A phenylalanine on a strand of the target, just after a proline in a loop, is the landmark of this binding site. The target is a DUF2288 family protein from Verrucomicrobiaceae, possibly a single domain of it, and the binder is a nanobody.

Target sequence: MSGPDDDKLRYQMLGDDGLTEEERLKKYTGPVSYDYLLGPLRNGVLVVVHEALDLAEVGMAFIRDDRKRVQAWLDEELLVKADEETFEKREGPEAYTAVVVSPFVLVR

Starting nanobody: QVQLQESGGGLVQAGGSLRLSCAASGSISSTAAMGWYRQAPGKQREFVAISHRSFSFYAGSVKGRFTISRDNAKNTVYLQMNSLEPEDTAVYYCNVWNDGRQYWGQGTQVTVSA

Nanobody residues are numbered sequentially along the chain. Every structure and binding effect here is computed, and however plausible, none is a measurement.

That phenylalanine is the target's Phe104, and the binder's CDR2 initially surrounds it with Ile50, His52, Phe55 and Phe57. The neighbouring target Pro103 meets binder Ala33, His52 and Trp97, while framework Tyr37 and Phe47 lie against target Asn43. Each round makes replacements in the working design, the best so far, and is compared with it.

## Round 1: I50P/F55L

The predicted effect of I50P/F55L is strongly negative. Binder Ile50 rests on target Phe104, and Phe55 lies among target Phe62, Asp65, Val70 and Phe104. The variant cannot be placed reliably, so its contacts are unknown. Proline may distort the backbone and leucine may fill less space than the ring, but the two effects cannot be separated.

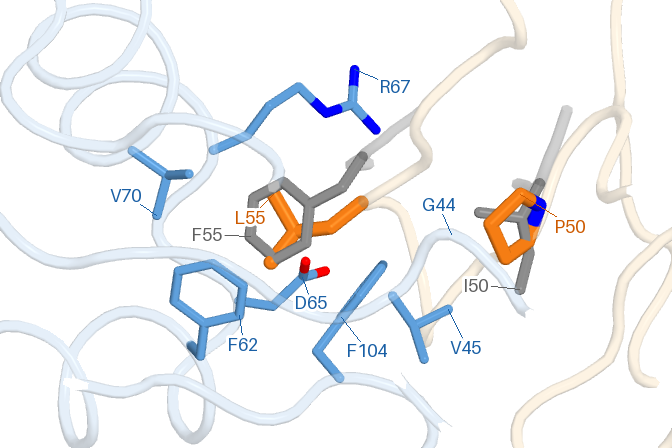
I50P/F55L near target Phe62, Val70 and Phe104, with old side chains gray, new ones orange and target residues blue. In every panel, a dashed line is a polar contact in that particular model; some don't hold up in repeat predictions, and the text doesn't count them.

## Round 2: Y58F

Y58F has an essentially neutral predicted effect. This CDR2 position only grazes target Lys81, with or without the hydroxyl, which suggests that the group contributes little. The starting nanobody remains the working design.

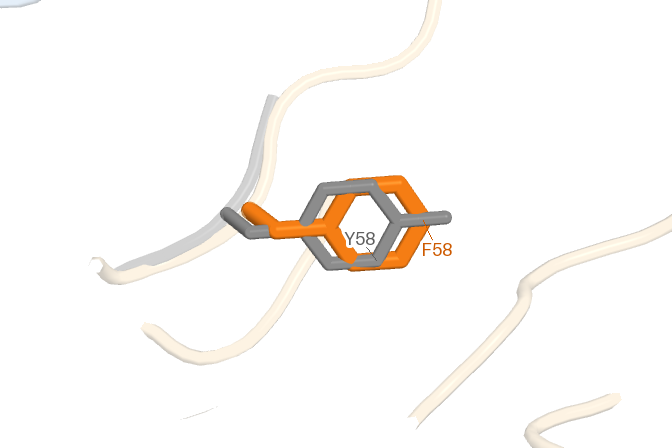
Y58F, with no target residue near enough to draw.

## Round 3: S54W

For S54W, the predicted effect is positive. Ser54 in CDR2 hydrogen-bonds to target Asp65, through its backbone as well as its side chain, and touches Arg67. Tryptophan gives up those bonds and spreads over target Asp65, Arg67 and Val70.

The pose shifts too. Binder Arg53 trades a hydrogen bond to the backbone of target Ile63 for a salt bridge with Asp65, and binder Ile50 leaves Phe104. The broad ring and the new charge pair plausibly outweigh the losses. S54W enters the working design.

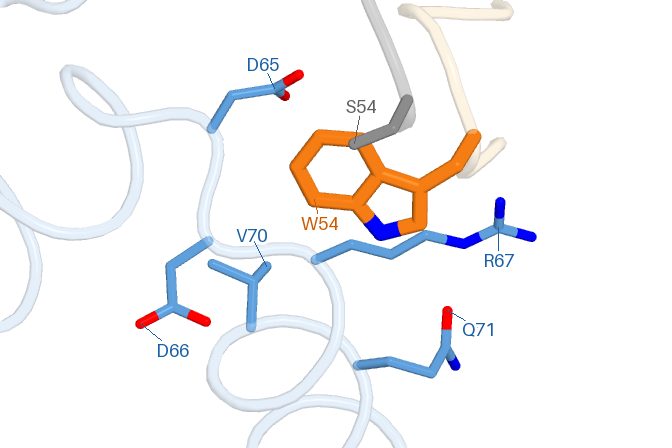
S54W beside target Asp65, Arg67, Val70 and Gln71.

## Round 4: W54M/F57V

W54M/F57V has a large negative predicted effect. Binder Trp54 covers target Asp65, Arg67 and Val70, while Phe57 sits among target Val47, Leu74, Lys81 and Phe104. No dependable binding arrangement emerges for the variant. Both new side chains are hydrophobic but smaller and non-aromatic, so either could leave a gap.

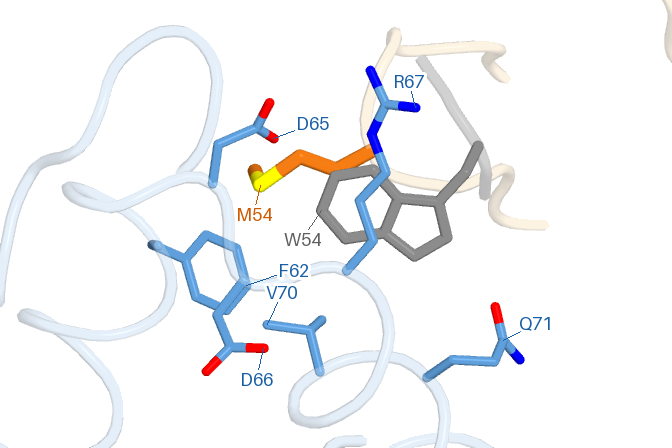
The W54M replacement near target Asp65, Arg67 and Val70.

## Round 5: W54R/F55M

With W54R/F55M, the predicted effect is sharply negative. In the working design, binder Phe55 now touches target Phe62, Leu74 and Phe104, and Trp54 lies on Arg67. Arginine at 54 could be repelled by that like charge, and methionine lacks the flat face of Phe55. These are only possibilities, since the variant's position is uncertain and neither replacement is made alone.

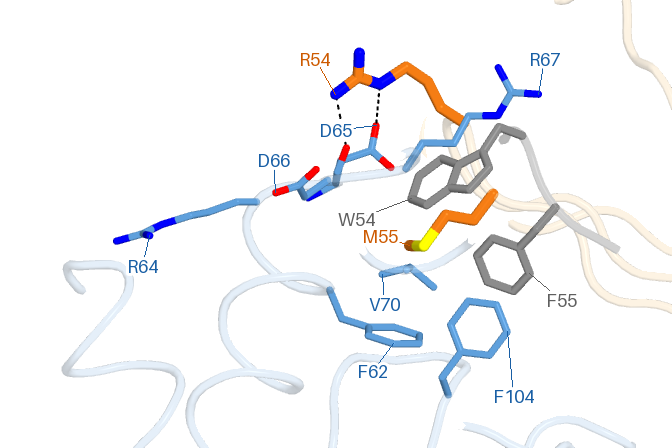
W54R/F55M with target Phe62, Asp65, Arg67, Val70 and Phe104.

## Round 6: R53Y/W54D

The pair R53Y/W54D gives a strongly negative predicted effect. Tyrosine cannot keep the salt bridge from binder Arg53 to target Asp65, and aspartate swaps the broad Trp54 ring for a small acid close to that same negative charge. Either change could explain why the model finds no convincing complex.

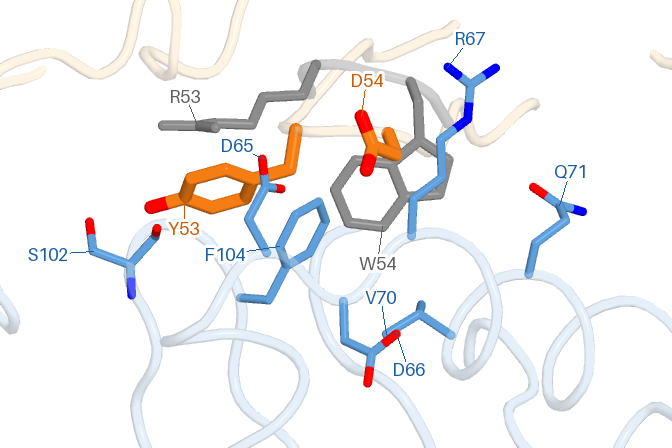
R53Y/W54D laid onto the earlier design's pose, near target Asp65, Arg67 and Val70.

## Round 7: F57W

The predicted effect of F57W is negative, by a wide margin. Tryptophan reaches the same target residues as phenylalanine: Val47, Leu74, Lys81 and Phe104. However, the pose moves, binder Phe55 loses target Phe62, and binder Trp97 loses a hydrogen bond to target Ser102. The larger ring seems to be accommodated at the expense of the fit elsewhere.

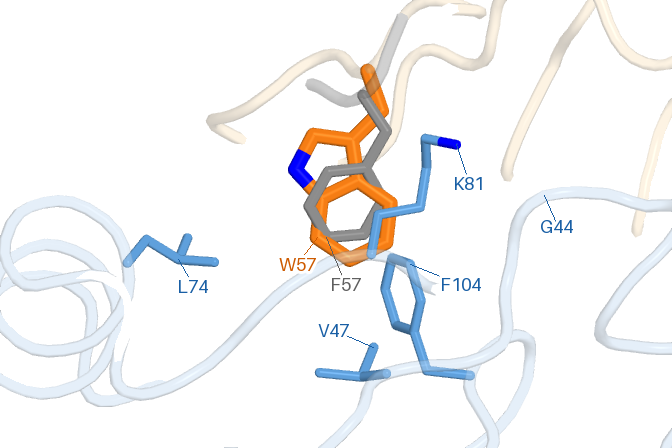
F57W among target Val47, Leu74, Lys81 and Phe104.

## Round 8: I50T/Y58Q

I50T/Y58Q produces a large negative predicted effect. Binder Ile50 by now only brushes target Gly44, Val45 and Pro103, and Tyr58 is marginal to Lys81. Such light contacts do not explain why the variant has no reliable placement. One or both residues may help support the shape of CDR2.

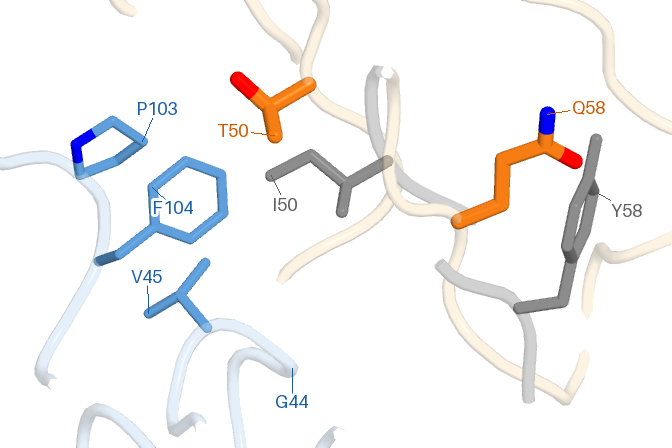
I50T/Y58Q with target Gly44, Val45, Pro103 and Phe104.

## Round 9: R53D/F57V

For R53D/F57V, the predicted effect is heavily negative, and the binding geometry is left unresolved. Aspartate at binder position 53 would face target Asp65 with a like charge in place of a salt bridge. Valine at 57 is probably too short to span target Val47, Leu74, Lys81 and Phe104. The share of each is unknown.

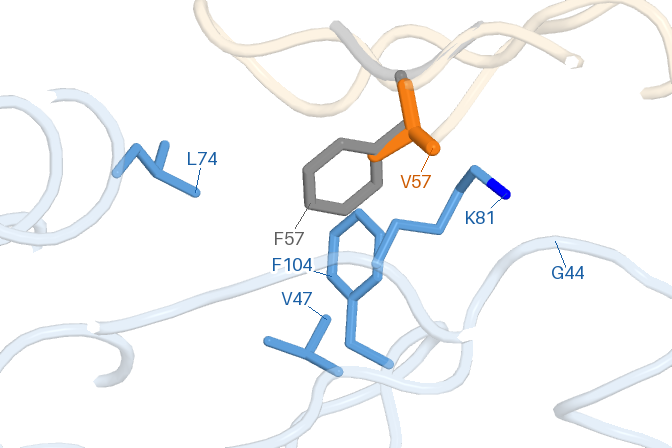
F57V laid onto the earlier design's pose, near target Val47, Leu74, Lys81 and Phe104.

## Round 10: F57L

F57L on its own has a strongly negative predicted effect. The model no longer docks the binder with any certainty. Leucine keeps the hydrophobic character of Phe57, so the patch around target Val47, Leu74 and Phe104 apparently needs more than that, perhaps the reach and flatness of a ring.

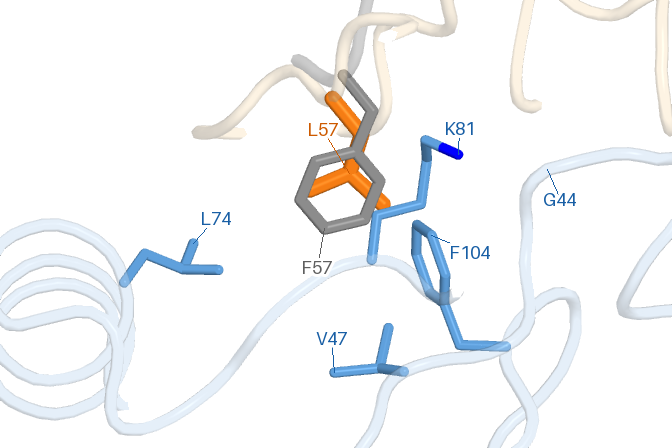
F57L near target Val47, Leu74, Lys81 and Phe104.

## Round 11: F57M/Y58F

The predicted effect of F57M/Y58F is large and negative, with no trustworthy complex to inspect. Binder Tyr58 only skims target Lys81, and Y58F was neutral in the starting design. Suspicion therefore falls on methionine at 57, whose flexible chain may be a poor substitute for a ring against target Leu74 and Phe104.

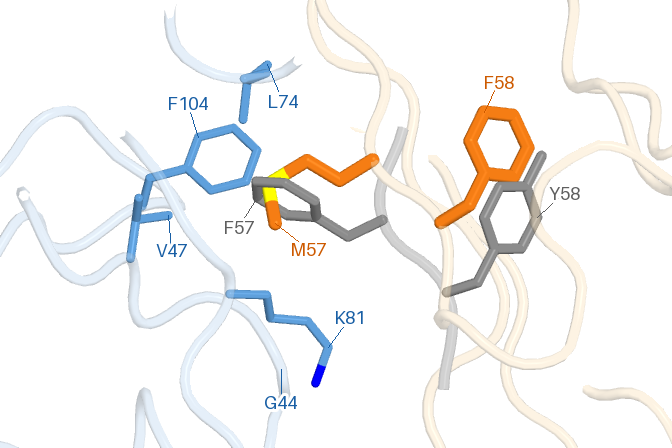
F57M/Y58F beside target Val47, Leu74, Lys81 and Phe104.

## Round 12: H52F

H52F brings a positive predicted effect. In the working design, His52 of CDR2 contacts target Phe104; phenylalanine keeps this contact and also reaches Pro103. A nonpolar ring probably suits these two hydrophobic rings better than the polar imidazole does. H52F joins S54W in the working design.

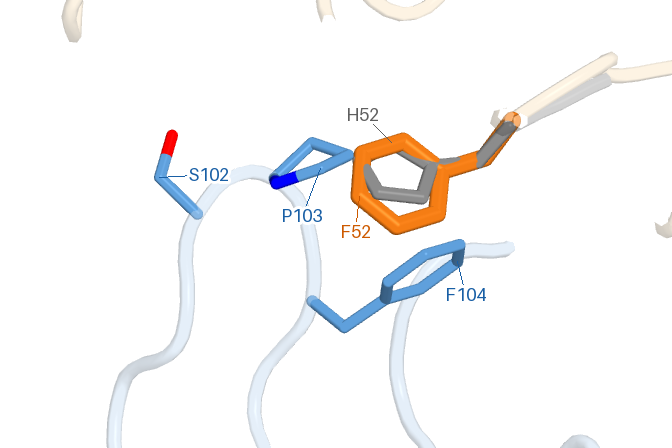
H52F next to target Ser102, Pro103 and Phe104.

## Round 13: S56T

For S56T, the predicted effect is strongly negative. Neither serine nor threonine at this CDR2 position makes a lasting contact with the target, so the contacts offer no explanation. Possibly the branched side chain disturbs the backbone between binder Phe55 and Phe57.

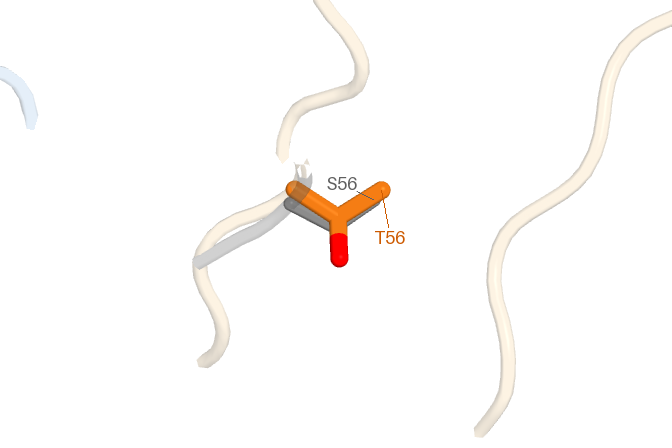
S56T, with no target residue within drawing range.

## Round 14: F57Y

F57Y carries a large negative predicted effect. It adds just a hydroxyl to the ring that lies against target Val47, Leu74, Lys81 and Phe104, yet no credible pose results. The group may lack room or a hydrogen-bond partner. Taken with the other variants at 57, this suggests a space closely matched to phenylalanine in size, shape and polarity.

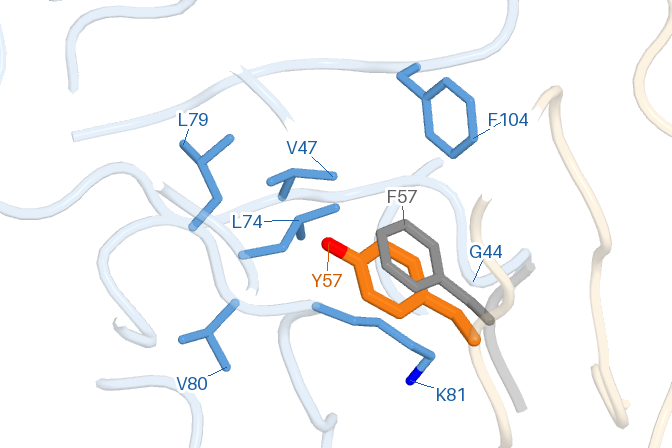
F57Y near target Val47, Leu74, Leu79, Val80, Lys81 and Phe104.

## Round 15: W97M

The predicted effect of W97M is about neutral. Trp97 in CDR3 hydrogen-bonds to target Ser102 and leans on Ser102 and Pro103. Methionine loses the bond, keeps Pro103, and picks up target Asn43 and Val45. The exchange appears roughly even, and the working design keeps tryptophan.

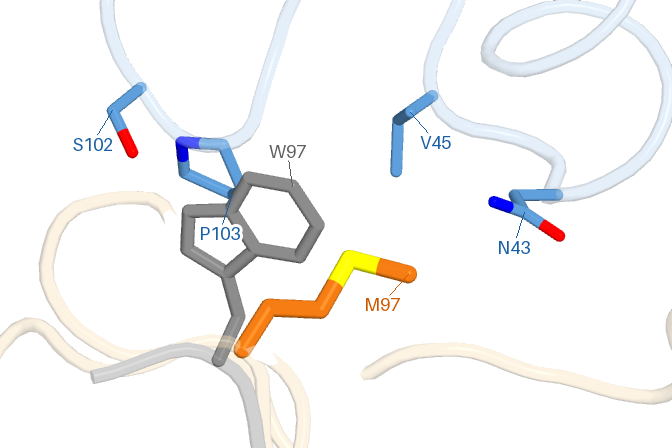
W97M among target Asn43, Val45, Ser102 and Pro103.

## Round 16: R53K

R53K has little predicted effect either way. Like arginine, lysine lies against target Asp65 and forms a salt bridge with it, so either positive side chain seems to serve. Binder Trp97 also gains a contact with target Tyr11, without evident benefit. Arg53 stays.

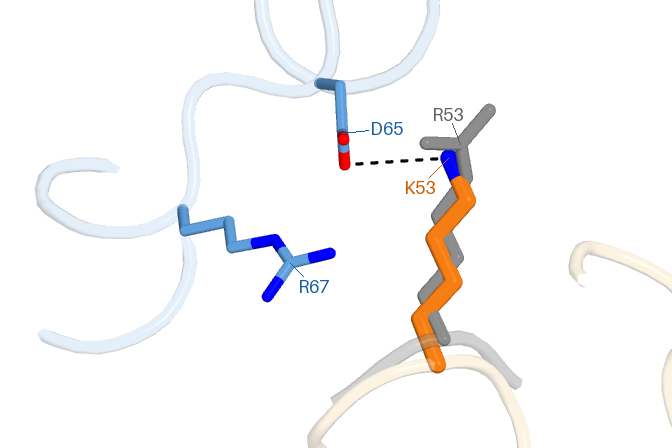
R53K beside target Asp65 and Arg67.

## Round 17: G100M/R101L

With G100M/R101L, the predicted effect is positive. Binder Gly100 in CDR3 scarcely reaches target Ser102, whereas methionine lies across the target's Val100, Ser102 and Pro103. Binder position 101 has no persistent target contact as arginine or leucine.

The pose shifts, bringing binder Trp97 onto target Asn43 and Val45 and giving binder Asp99 a hydrogen bond to target Ser102. Added hydrophobic coverage is a plausible cause, but Leu101 could influence the loop, so the credit belongs to the pair. Both are carried forward.

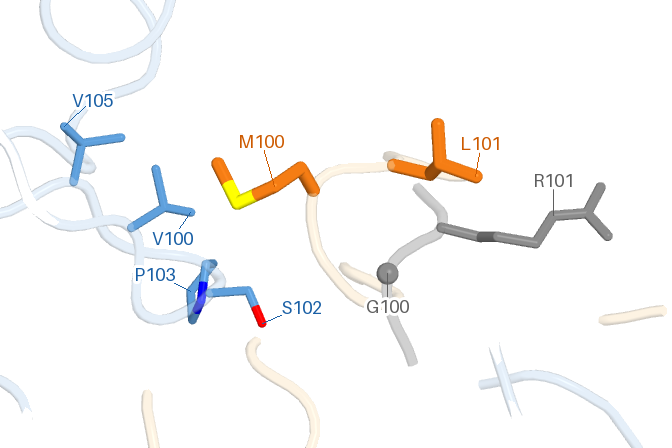
G100M/R101L near target Val100, Ser102, Pro103 and Val105, with the old binder laid onto the new pose.

## Round 18: I28V

I28V makes no appreciable predicted difference. Neither side chain at this CDR1 position stays in touch with the target, which fits the indifference to losing a methyl group. The working design retains Ile28.

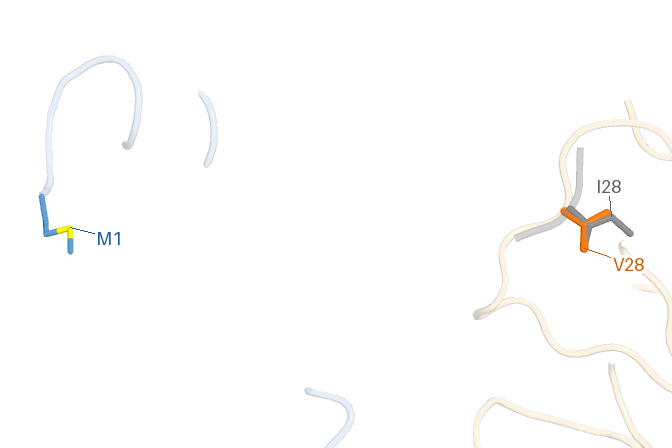
I28V with target Met1.

## What the target wants

The best design overall is that of round 17, carrying H52F/S54W/G100M/R101L. Its predicted binding is far better than that of the starting nanobody, and its interface is modelled with confidence.

Final nanobody: QVQLQESGGGLVQAGGSLRLSCAASGSISSTAAMGWYRQAPGKQREFVAISFRWFSFYAGSVKGRFTISRDNAKNTVYLQMNSLEPEDTAVYYCNVWNDMLQYWGQGTQVTVSA

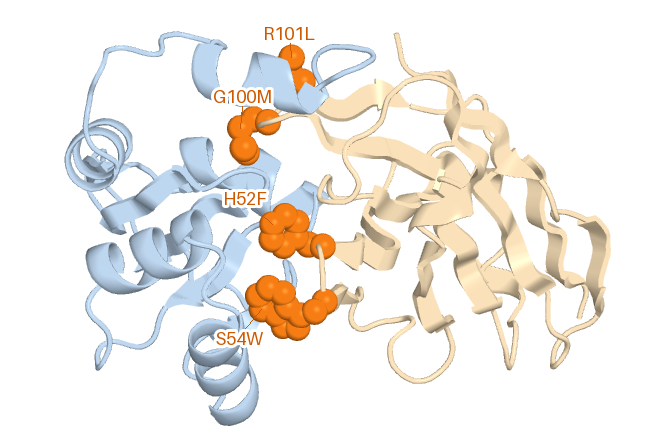
The final complex, with the target pale blue, the binder pale orange and side chains that differ from the start as orange spheres.

The predictions favor an aromatic CDR2 around target Phe104. Binder Phe52 covers Pro103 and Phe104, Phe55 meets Leu74 and Phe104, and Phe57 fits among Val47, Leu74, Lys81 and Phe104. Position 57 is the most clearly selective, since leucine, tyrosine and tryptophan each have a large negative predicted effect alone. The evidence for keeping Phe55 is less direct, as it is only replaced in pairs.

Along the edge of this patch, the predictions favor arginine or lysine at binder position 53, opposite target Asp65, and tryptophan at 54, which in the final model lies on target Arg67 and Val70 and hydrogen-bonds to Gln71. In CDR3, they accept tryptophan or methionine at 97 and favor Met100 together with Leu101, with Met100 covering the target's Val100, Ser102 and Pro103 and Asp99 bonding to Ser102. Binder Ala33 on target Pro103, and framework Tyr37 and Phe47 on target Asn43, persist from the start but are untested.

The predictions argue against replacing Phe57 and, on the evidence of paired replacements only, against removing the charge at 53, the rings at 54 and 55, or Ile50. They also disfavor threonine at 56, which shows that even a small change with no steady target contact can be costly in this CDR2.